Designing a minibinder for the ribosomal silencing factor RsfS

How do you cover a surface that is both oily and charged? The site on our target, the ribosomal silencing factor RsfS from an unclassified Geomicrobium, mixes aromatic and aliphatic side chains with acids and bases. Shielding oily groups from water is generally favorable, but burying a polar group is costly unless it finds a new partner.

The target sequence is: MNDQPLVKLAVQAADSKNAQNIKVLHMNGISVVADYFMITHGSSVKQVHAIASEVKEQAEKNGYETKRMEGYREGRWVLIDLGDVVAHVFHEDDRLYYNLEKLWGEADQIEVGRMLA

The starting design, a helical minibinder of 92 residues, is: DEEEEEEIVEEIAEEIKEELKDEYDLEDDDEEVMKFIREFARKFIKKARRKGYDEETVYQLPYRLARWEIRVFIREYRKEKRREKEERLEER

Predicted structure:
Amino acid sequence: MNDQPLVKLAVQAADSKNAQNIKVLHMNGISVVADYFMITHGSSVKQVHAIASEVKEQAEKNGYETKRMEGYREGRWVLIDLGDVVAHVFHEDDRLYYNLEKLWGEADQIEVGRMLA
Amino acid sequence: DEEEEEEIVEEIAEEIKEELKDEYDLEDDDEEVMKFIREFARKFIKKARRKGYDEETVYQLPYRLARWEIRVFIREYRKEKRREKEERLEER
Repeated sequence: MNDQPLVKLAVQAADSKNAQNIKVLHMNGISVVADYFMITHGSSVKQVHAIASEVKEQAEKNGYETKRMEGYREGRWVLIDLGDVVAHVFHEDDRLYYNLEKLWGEADQIEVGRMLA
Repeated sequence: DEEEEEEIVEEIAEEIKEELKDEYDLEDDDEEVMKFIREFARKFIKKARRKGYDEETVYQLPYRLARWEIRVFIREYRKEKRREKEERLEER
């Protein structure tokens, strides 16, 4: 059972902007840097902006610091470093091209359905 | 070509150092940080090749992901160094 409030917050924020195919990877033992990646996409640059802004805003409203956000202006691959969680918000074409799930294929995927109920 | 790959690794490492320089108050001659950045870039390139990415993507991924990974690693590295220092003081 996933009891990480920041993961749930990020997933719910992204979902509220109709982010598609939200995946959460458990990175412990694989990366030295973050506990979780959230990977999702929007179908347009405008939607990617909306998803990324909402994730950042909701995290900050709940007391989590945004350590860094990259790529927001272009809206193709937005990386949001929230500390224990790093959110990757892609335009759908770029998600298919970079395929981070393949790169980190050894990571366990966390069930996100409960977070949205 | 190993020599060309090392030139690319050095270019990536120098660019990452320059972007991180003010953020982490890095000195221009911090060879330990540069050694880490180079090693990380090489490992990431090997990982991407092992996973079957084409050569163009293999060199683009470190440019974006290495900067992020290195920031977080420096943060954890500094935390680990503080813990080691505290352990040595306790042993005295």

Every structure and effect described here comes from computational prediction, not from measurement. Each step mutates the running best, initially the starting design, which cannot be placed on the target with confidence.

1. What do L61A and V72L do in the binder's third helix? Together they are predicted to impair binding. One shortens an oily side chain and the other lengthens one, but neither design has a reliable placement, so contacts cannot explain the result. The starting design stays.

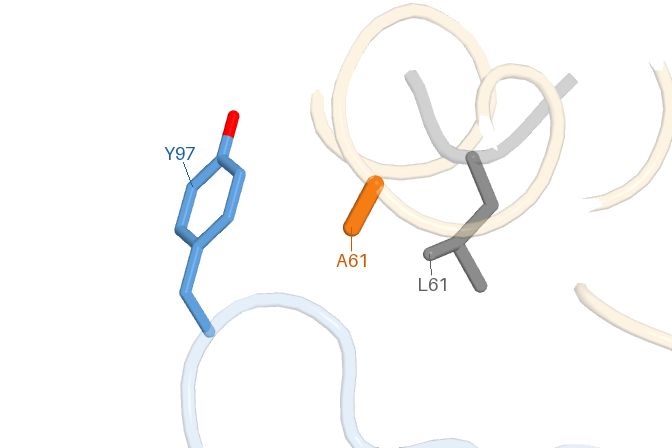
L61A near target Tyr97, with the old binder laid onto the new pose; in close-ups the old side chain is gray, the new one orange and the target's residues blue. In every panel, a dashed line is a polar contact in that particular model; the text follows the consensus of the predictions, so the two can differ.

2. How does the binder fare with Y53T, V72F and E76M? Predicted binding is reduced. A loop loses an aromatic ring while the third helix becomes more hydrophobic. There is still no trustworthy interface to inspect, and all three mutations are dropped.

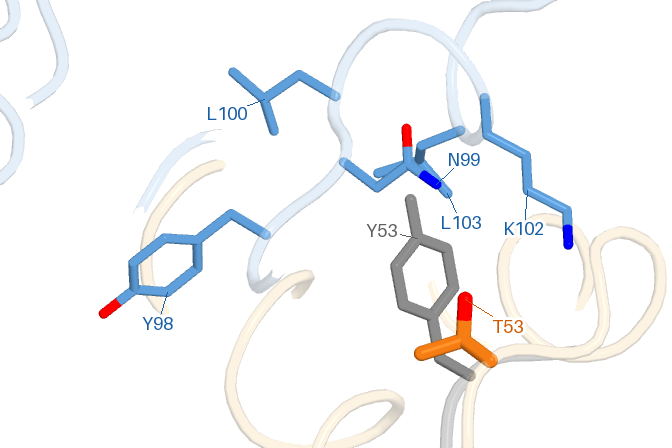
Y53T, with target Tyr98, Asn99, Leu100, Lys102 and Leu103.

3. What happens with F36M, Q60D and R92Q? Predicted binding is greatly improved, and this design becomes the running best. The binder now has a well-defined position, in which its Asp60 hydrogen-bonds to target Tyr97, while its Met36 and Gln92 make no lasting contact with the target. A carboxylate is a good partner for a tyrosine hydroxyl, but the mutations arrive together and none can be given the credit.

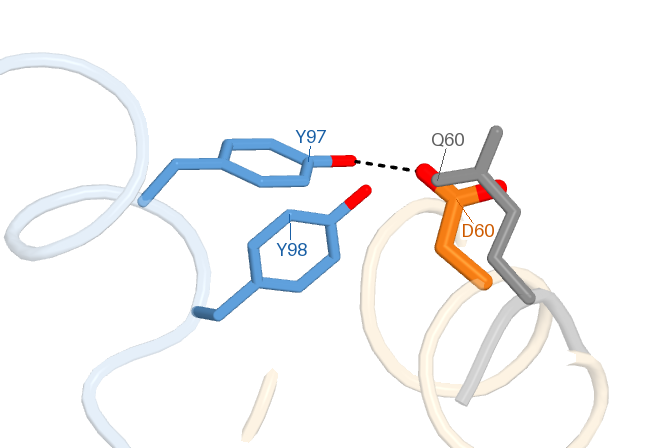
Q60D, with target Tyr97 and Tyr98.

4. What is the effect of Y53Q, E69D and R75F? They are predicted to be very damaging and are discarded. Beforehand, binder Tyr53 hydrogen-bonds to the target backbone at Tyr98, Asn99 and Leu103, and nestles against Asn99, Lys102 and Leu103. Binder Glu69 rests on target Val33, and binder Arg75 on target Lys67. Afterward, the complex is no longer well defined. Losing the well-connected tyrosine is a plausible cause, though the other mutations may contribute.

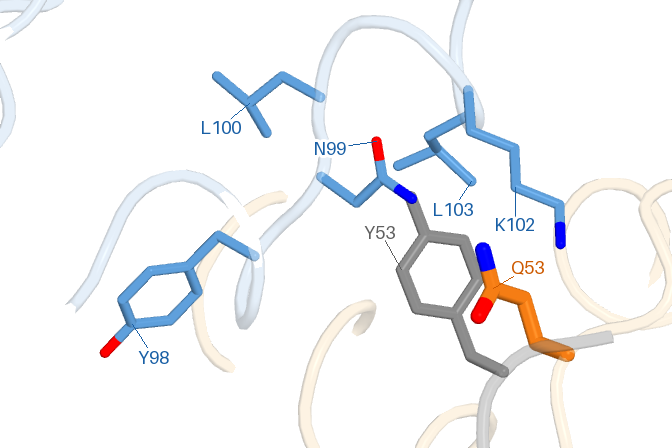
Y53Q beside target Tyr98, Asn99, Leu100, Lys102 and Leu103.

5. What does A48D do in the second helix? It is predicted to impair binding severely, so alanine stays. Binder Ala48 only grazes target Leu103, yet with aspartate there the binder has no reliable placement. A likely reason is that a larger, charged group is hard to accommodate beside an oily leucine.

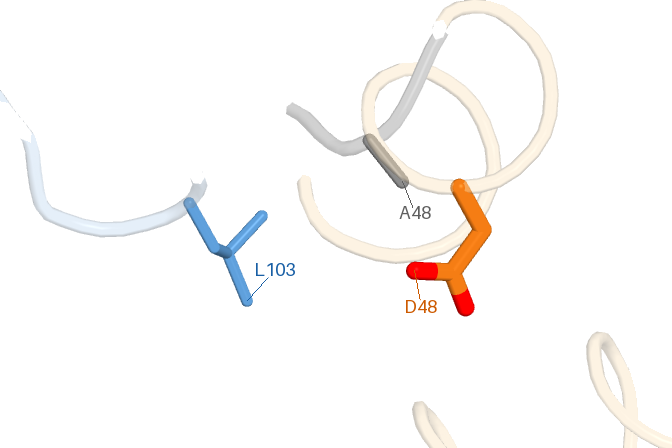
A48D, with target Leu103.

6. And what about A48I at the same position? This variant is predicted to bind worse and is set aside. Binder Ile48 still only brushes target Leu103. Meanwhile, binder Leu61 trades target Leu103 for Trp77, and binder Asp60 loses its hydrogen bond to target Tyr97. Taken with A48D, this suggests that extra bulk here disturbs the fit, and that charge disturbs it more.

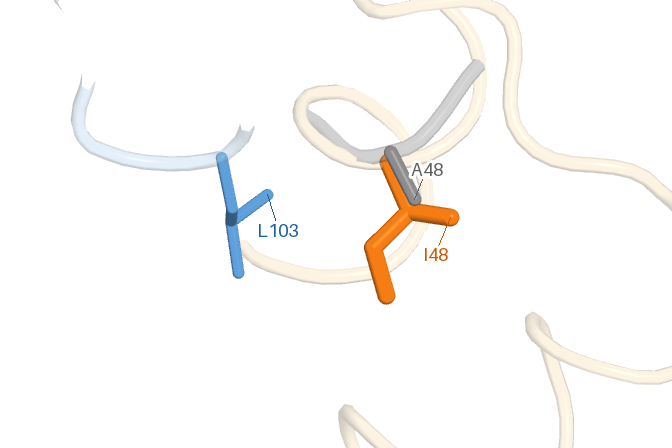
A48I, with target Leu103.

7. How do L65F, R71Q and R75M change things? Predicted binding is sharply reduced, and none is kept. In the running best, binder Leu65 lies against target Trp77 and Trp104, binder Arg71 forms a salt bridge with target Glu70, and binder Arg75 leans on target Lys67. The mutant cannot be placed with confidence. Crowding at the tryptophans or loss of the salt bridge could be responsible, but this step cannot separate the causes.

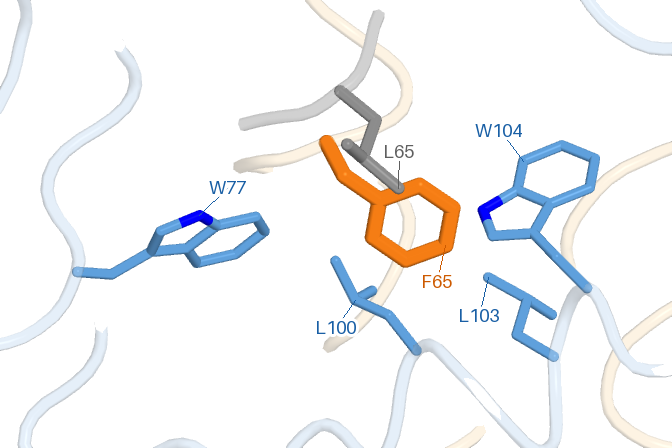
L65F among target Trp77, Leu100, Leu103 and Trp104.

8. What comes of T57W and E69H? The pair is predicted to be harmful and is dropped. Binder Trp57 lies against target Tyr97 and Tyr98, where threonine hardly reaches Tyr97, and binder His69 keeps the contact with target Val33. Nearby, binder Asp60 moves its hydrogen bond from target Tyr97 to Tyr98, binder Leu61 swaps target Tyr98 for Trp77, and binder Tyr53 stops resting on target Asn99. These rearrangements may cost more than the added contact returns.

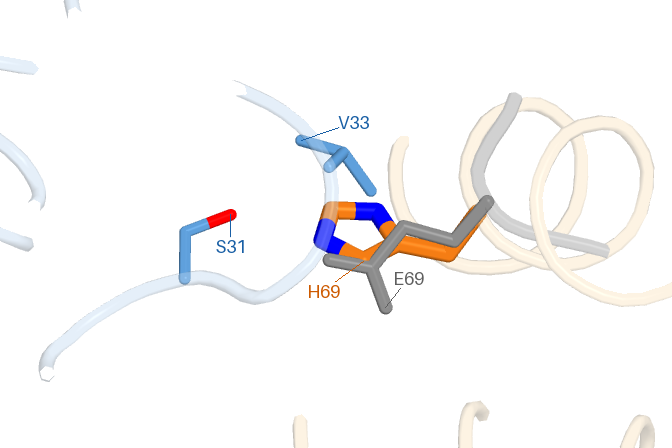
E69H, with target Ser31 and Val33.

9. How does the binder respond to G52P in its loop? Predicted binding is reduced, so glycine remains. The faint contact of binder Gly52 with target Lys102 disappears. On either side, binder Lys51 loses its salt bridge to target Glu106, and binder Tyr53 no longer nestles against target Asn99 and Lys102. Glycine allows backbone angles that proline forbids, and the loop may need them to position these neighbors.

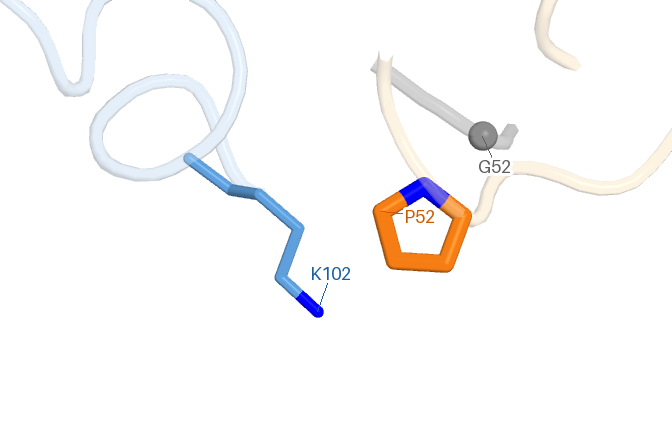
G52P, with target Lys102.

10. What does L65K do on its own? It is predicted to be highly damaging, and leucine is retained. Binder Leu65 offers a hydrophobic surface to target Trp77 and Trp104, whereas the lysine variant has no dependable placement. Lysine can interact well with aromatic rings, but here the cost of taking its charge out of water probably dominates.

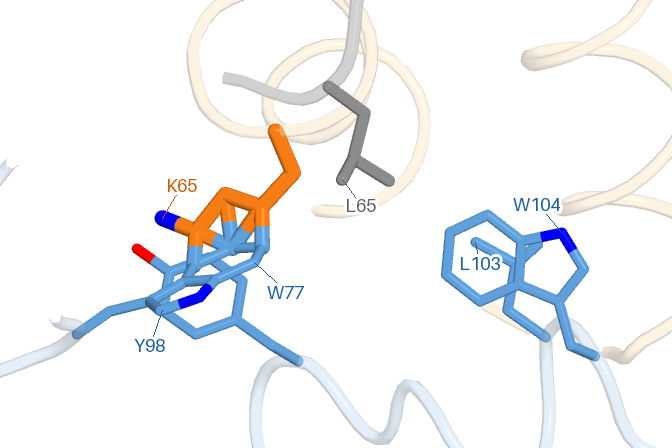
L65K among target Trp77, Tyr98, Leu103 and Trp104.

11. What follows from exchanging one ring for another with W68H? The mutation is predicted to improve binding and joins the running best. Binder Trp68 touches target Val33, Phe37, Leu79, Asp81 and Val86, and hydrogen-bonds to Asp81. Histidine keeps that bond and the packing against Val33, Leu79 and Val86. Although it covers less of the target, a smaller, more polar ring may better suit a spot where an acid sits among oily residues.

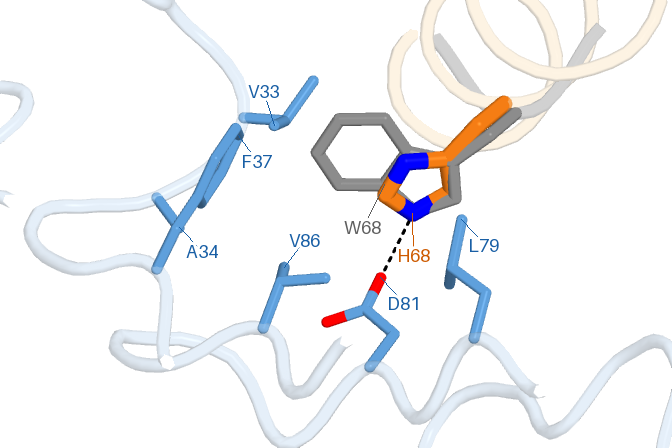
W68H, with target Val33, Phe37, Leu79, Asp81 and Val86.

12. Where do K51E, D60M and R64V take the design? It is predicted to bind far worse, and the running best stands. In the running best, binder Lys51 pairs with target Glu106, binder Asp60 hydrogen-bonds to target Tyr97, and binder Arg64 pairs with target Glu70. The mutations reverse the first charge and replace the other two with nonpolar groups, and the binder's position becomes uncertain. Any of these losses could matter.

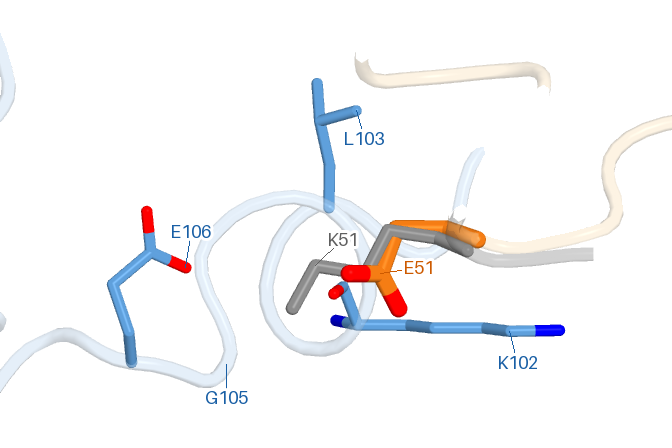
K51E, with target Lys102, Leu103, Gly105 and Glu106.

13. What is the result of R64L alone? Predicted binding is greatly reduced, so arginine stays. Binder Arg64 forms a salt bridge with target Glu70, hydrogen-bonds to the backbone of target Trp77, and lies against Trp77 and Leu79. Leucine keeps only the packing with Trp77, and binder His68 also loses touch with target Val86. The position appears to need arginine's reach and polar tip, which the valine in step 12 also lacks.

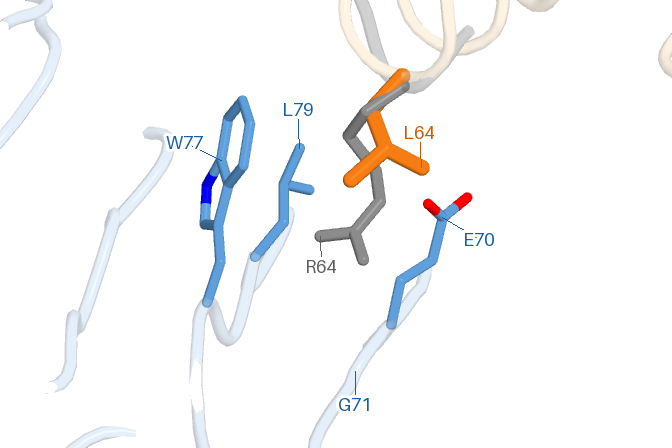
R64L, with target Glu70, Gly71, Trp77 and Leu79.

14. How does R71W play out? It is predicted to be advantageous and is carried forward. Binder Arg71 has a salt bridge to target Glu70 but sits close to the positive charge of target Arg68. Tryptophan instead lies against target Lys67 and Arg68. Binder Thr57 also settles against target Tyr97, and binder Arg64 against target Glu70, although binder Arg67 now comes near target Arg68. A broad, neutral ring probably suits these long basic side chains because it covers them without repulsion.

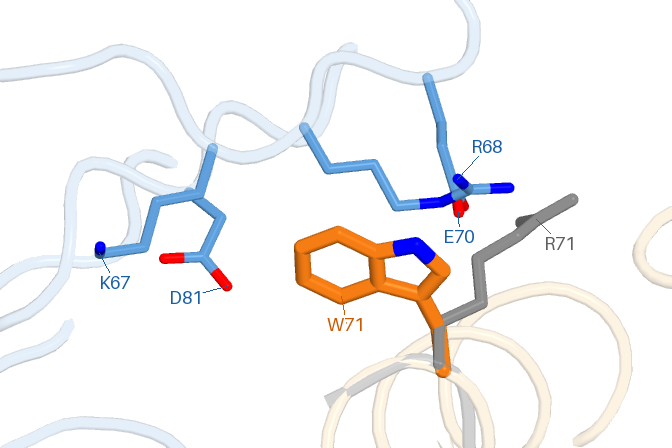
R71W, with target Lys67, Arg68, Glu70 and Asp81.

15. What does K81L do, farther along the third helix? It is predicted to be harmful and is not kept. Neither lysine nor leucine has a persistent contact with the target here, but binder Arg75 loses a salt bridge to target Glu65. The effect seems indirect, and the contacts do not show how it arises.

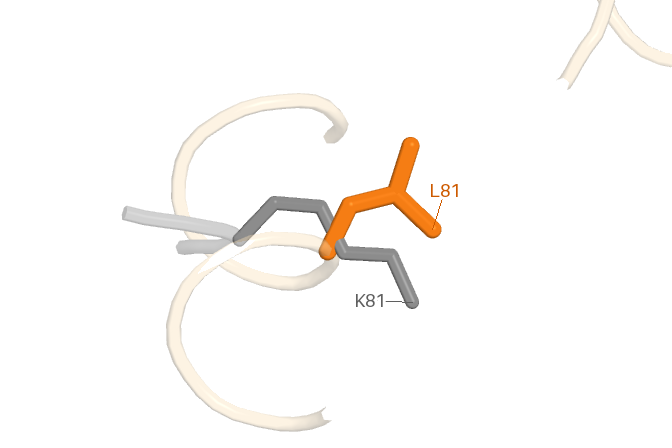
K81L, with no target residue close enough to be drawn.

16. What about P62A together with Y77R? Predicted binding is improved, and both enter the running best. Neither position engages the target steadily, before or after. Elsewhere, binder Tyr24 gains a hydrogen bond to target Arg68, binder Thr57 gains one to target Tyr97, and binder Asp60 meets target Tyr98. Packing is lost between binder Tyr53 and target Asn99, and between binder Arg64 and target Leu79. Removing a proline may let the third helix sit better, but that effect cannot be separated from Y77R.

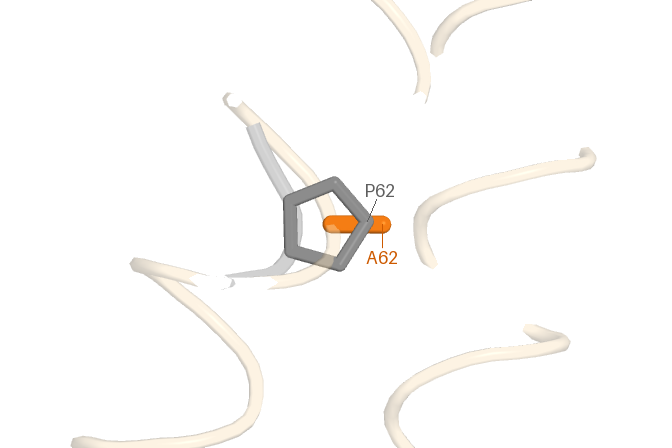
P62A, with no target residue near enough to show.

17. Do I8T and M34R make a difference? Predicted binding is essentially unchanged, and the running best stays as it is. These positions in the binder's first and second helices have no regular contact with the target in either design, which may be why more polar side chains are tolerated.

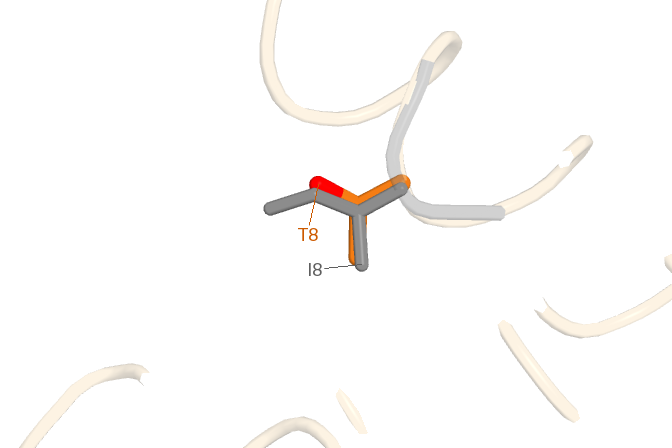
I8T, with no target residue within drawing range.

18. How does K47L affect the design? It is predicted to be harmless, but with no clear gain it is not adopted. Binder Lys47, in the second helix, hydrogen-bonds to the backbone of target Leu103, lies against target Leu103 and Trp104, and pairs with target Glu106. Leucine keeps only the packing with Leu103. The lost polar contacts may be worth little more than the contacts with water that they replace.

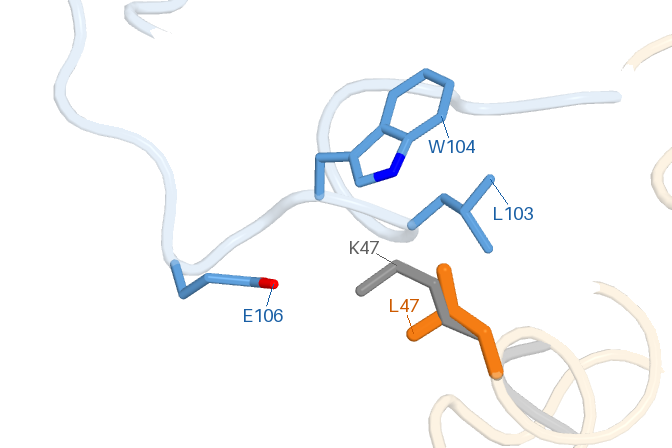
K47L, with target Leu103, Trp104 and Glu106.

19. What happens when R67K swaps one base for another? The mutation is predicted to be tolerated, with about the same binding, and arginine is retained. Binder Arg67 forms a salt bridge with target Glu70, which the lysine scarcely reaches. That bridge seems dispensable, perhaps because binder Arg64 already pairs with the same glutamate.

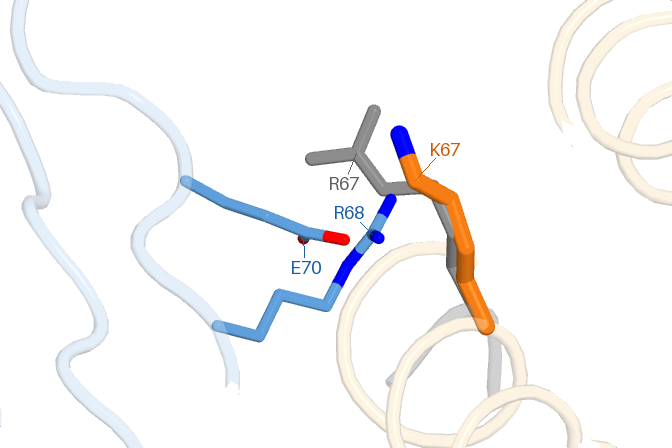
R67K, with target Arg68 and Glu70.

The best design overall comes from step 16 and carries F36M, Q60D, P62A, W68H, R71W, Y77R and R92Q. It has a confidently modelled interface and is predicted to bind far better than the start.

Its sequence is: DEEEEEEIVEEIAEEIKEELKDEYDLEDDDEEVMKMIREFARKFIKKARRKGYDEETVYDLAYRLARHEIWVFIRERRKEKRREKEERLEEQ

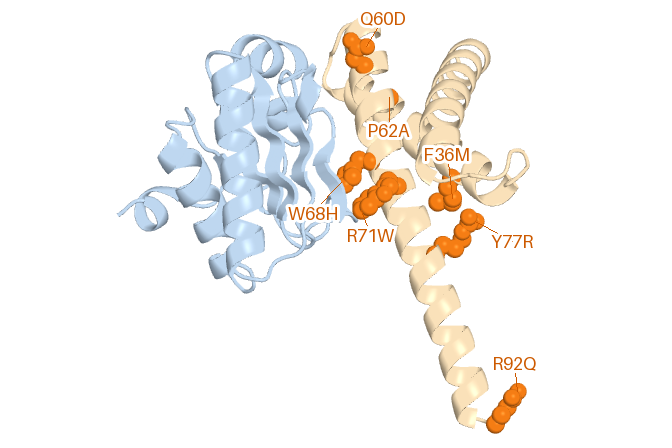
The whole final complex, with the target pale blue, the binder pale orange and the side chains that differ from the start as orange spheres.

So what does this target want from a binder? The predictions favor an interface carried mainly by the third helix, and single mutations give the clearest evidence at four binder positions. Position 64 calls for an arginine that reaches both target Glu70 and the backbone of target Trp77. Position 65 favors a hydrophobic leucine against target Trp77 and Trp104. At 68, a compact hydrogen-bonding histidine suits target Asp81 and its oily neighbors, and at 71 a neutral tryptophan suits target Lys67 and Arg68.

The favored design also keeps binder Tyr53 bonded to the target backbone, binder Asp60 bonded to target Tyr97, binder Lys51 paired with target Glu106, and binder Leu61 against target Trp77, Tyr98 and Leu103, although none of these is tested alone. Small residues are preferred at two nearby binder positions, alanine at 48 and glycine at 52, while the salt bridges from binder positions 47 and 67 appear optional.

In the binder, the predictions argue against aspartate or isoleucine at 48, proline at 52, a nonpolar replacement at 64, lysine at 65 and leucine at 81, even though position 81 has no steady hold on the target itself.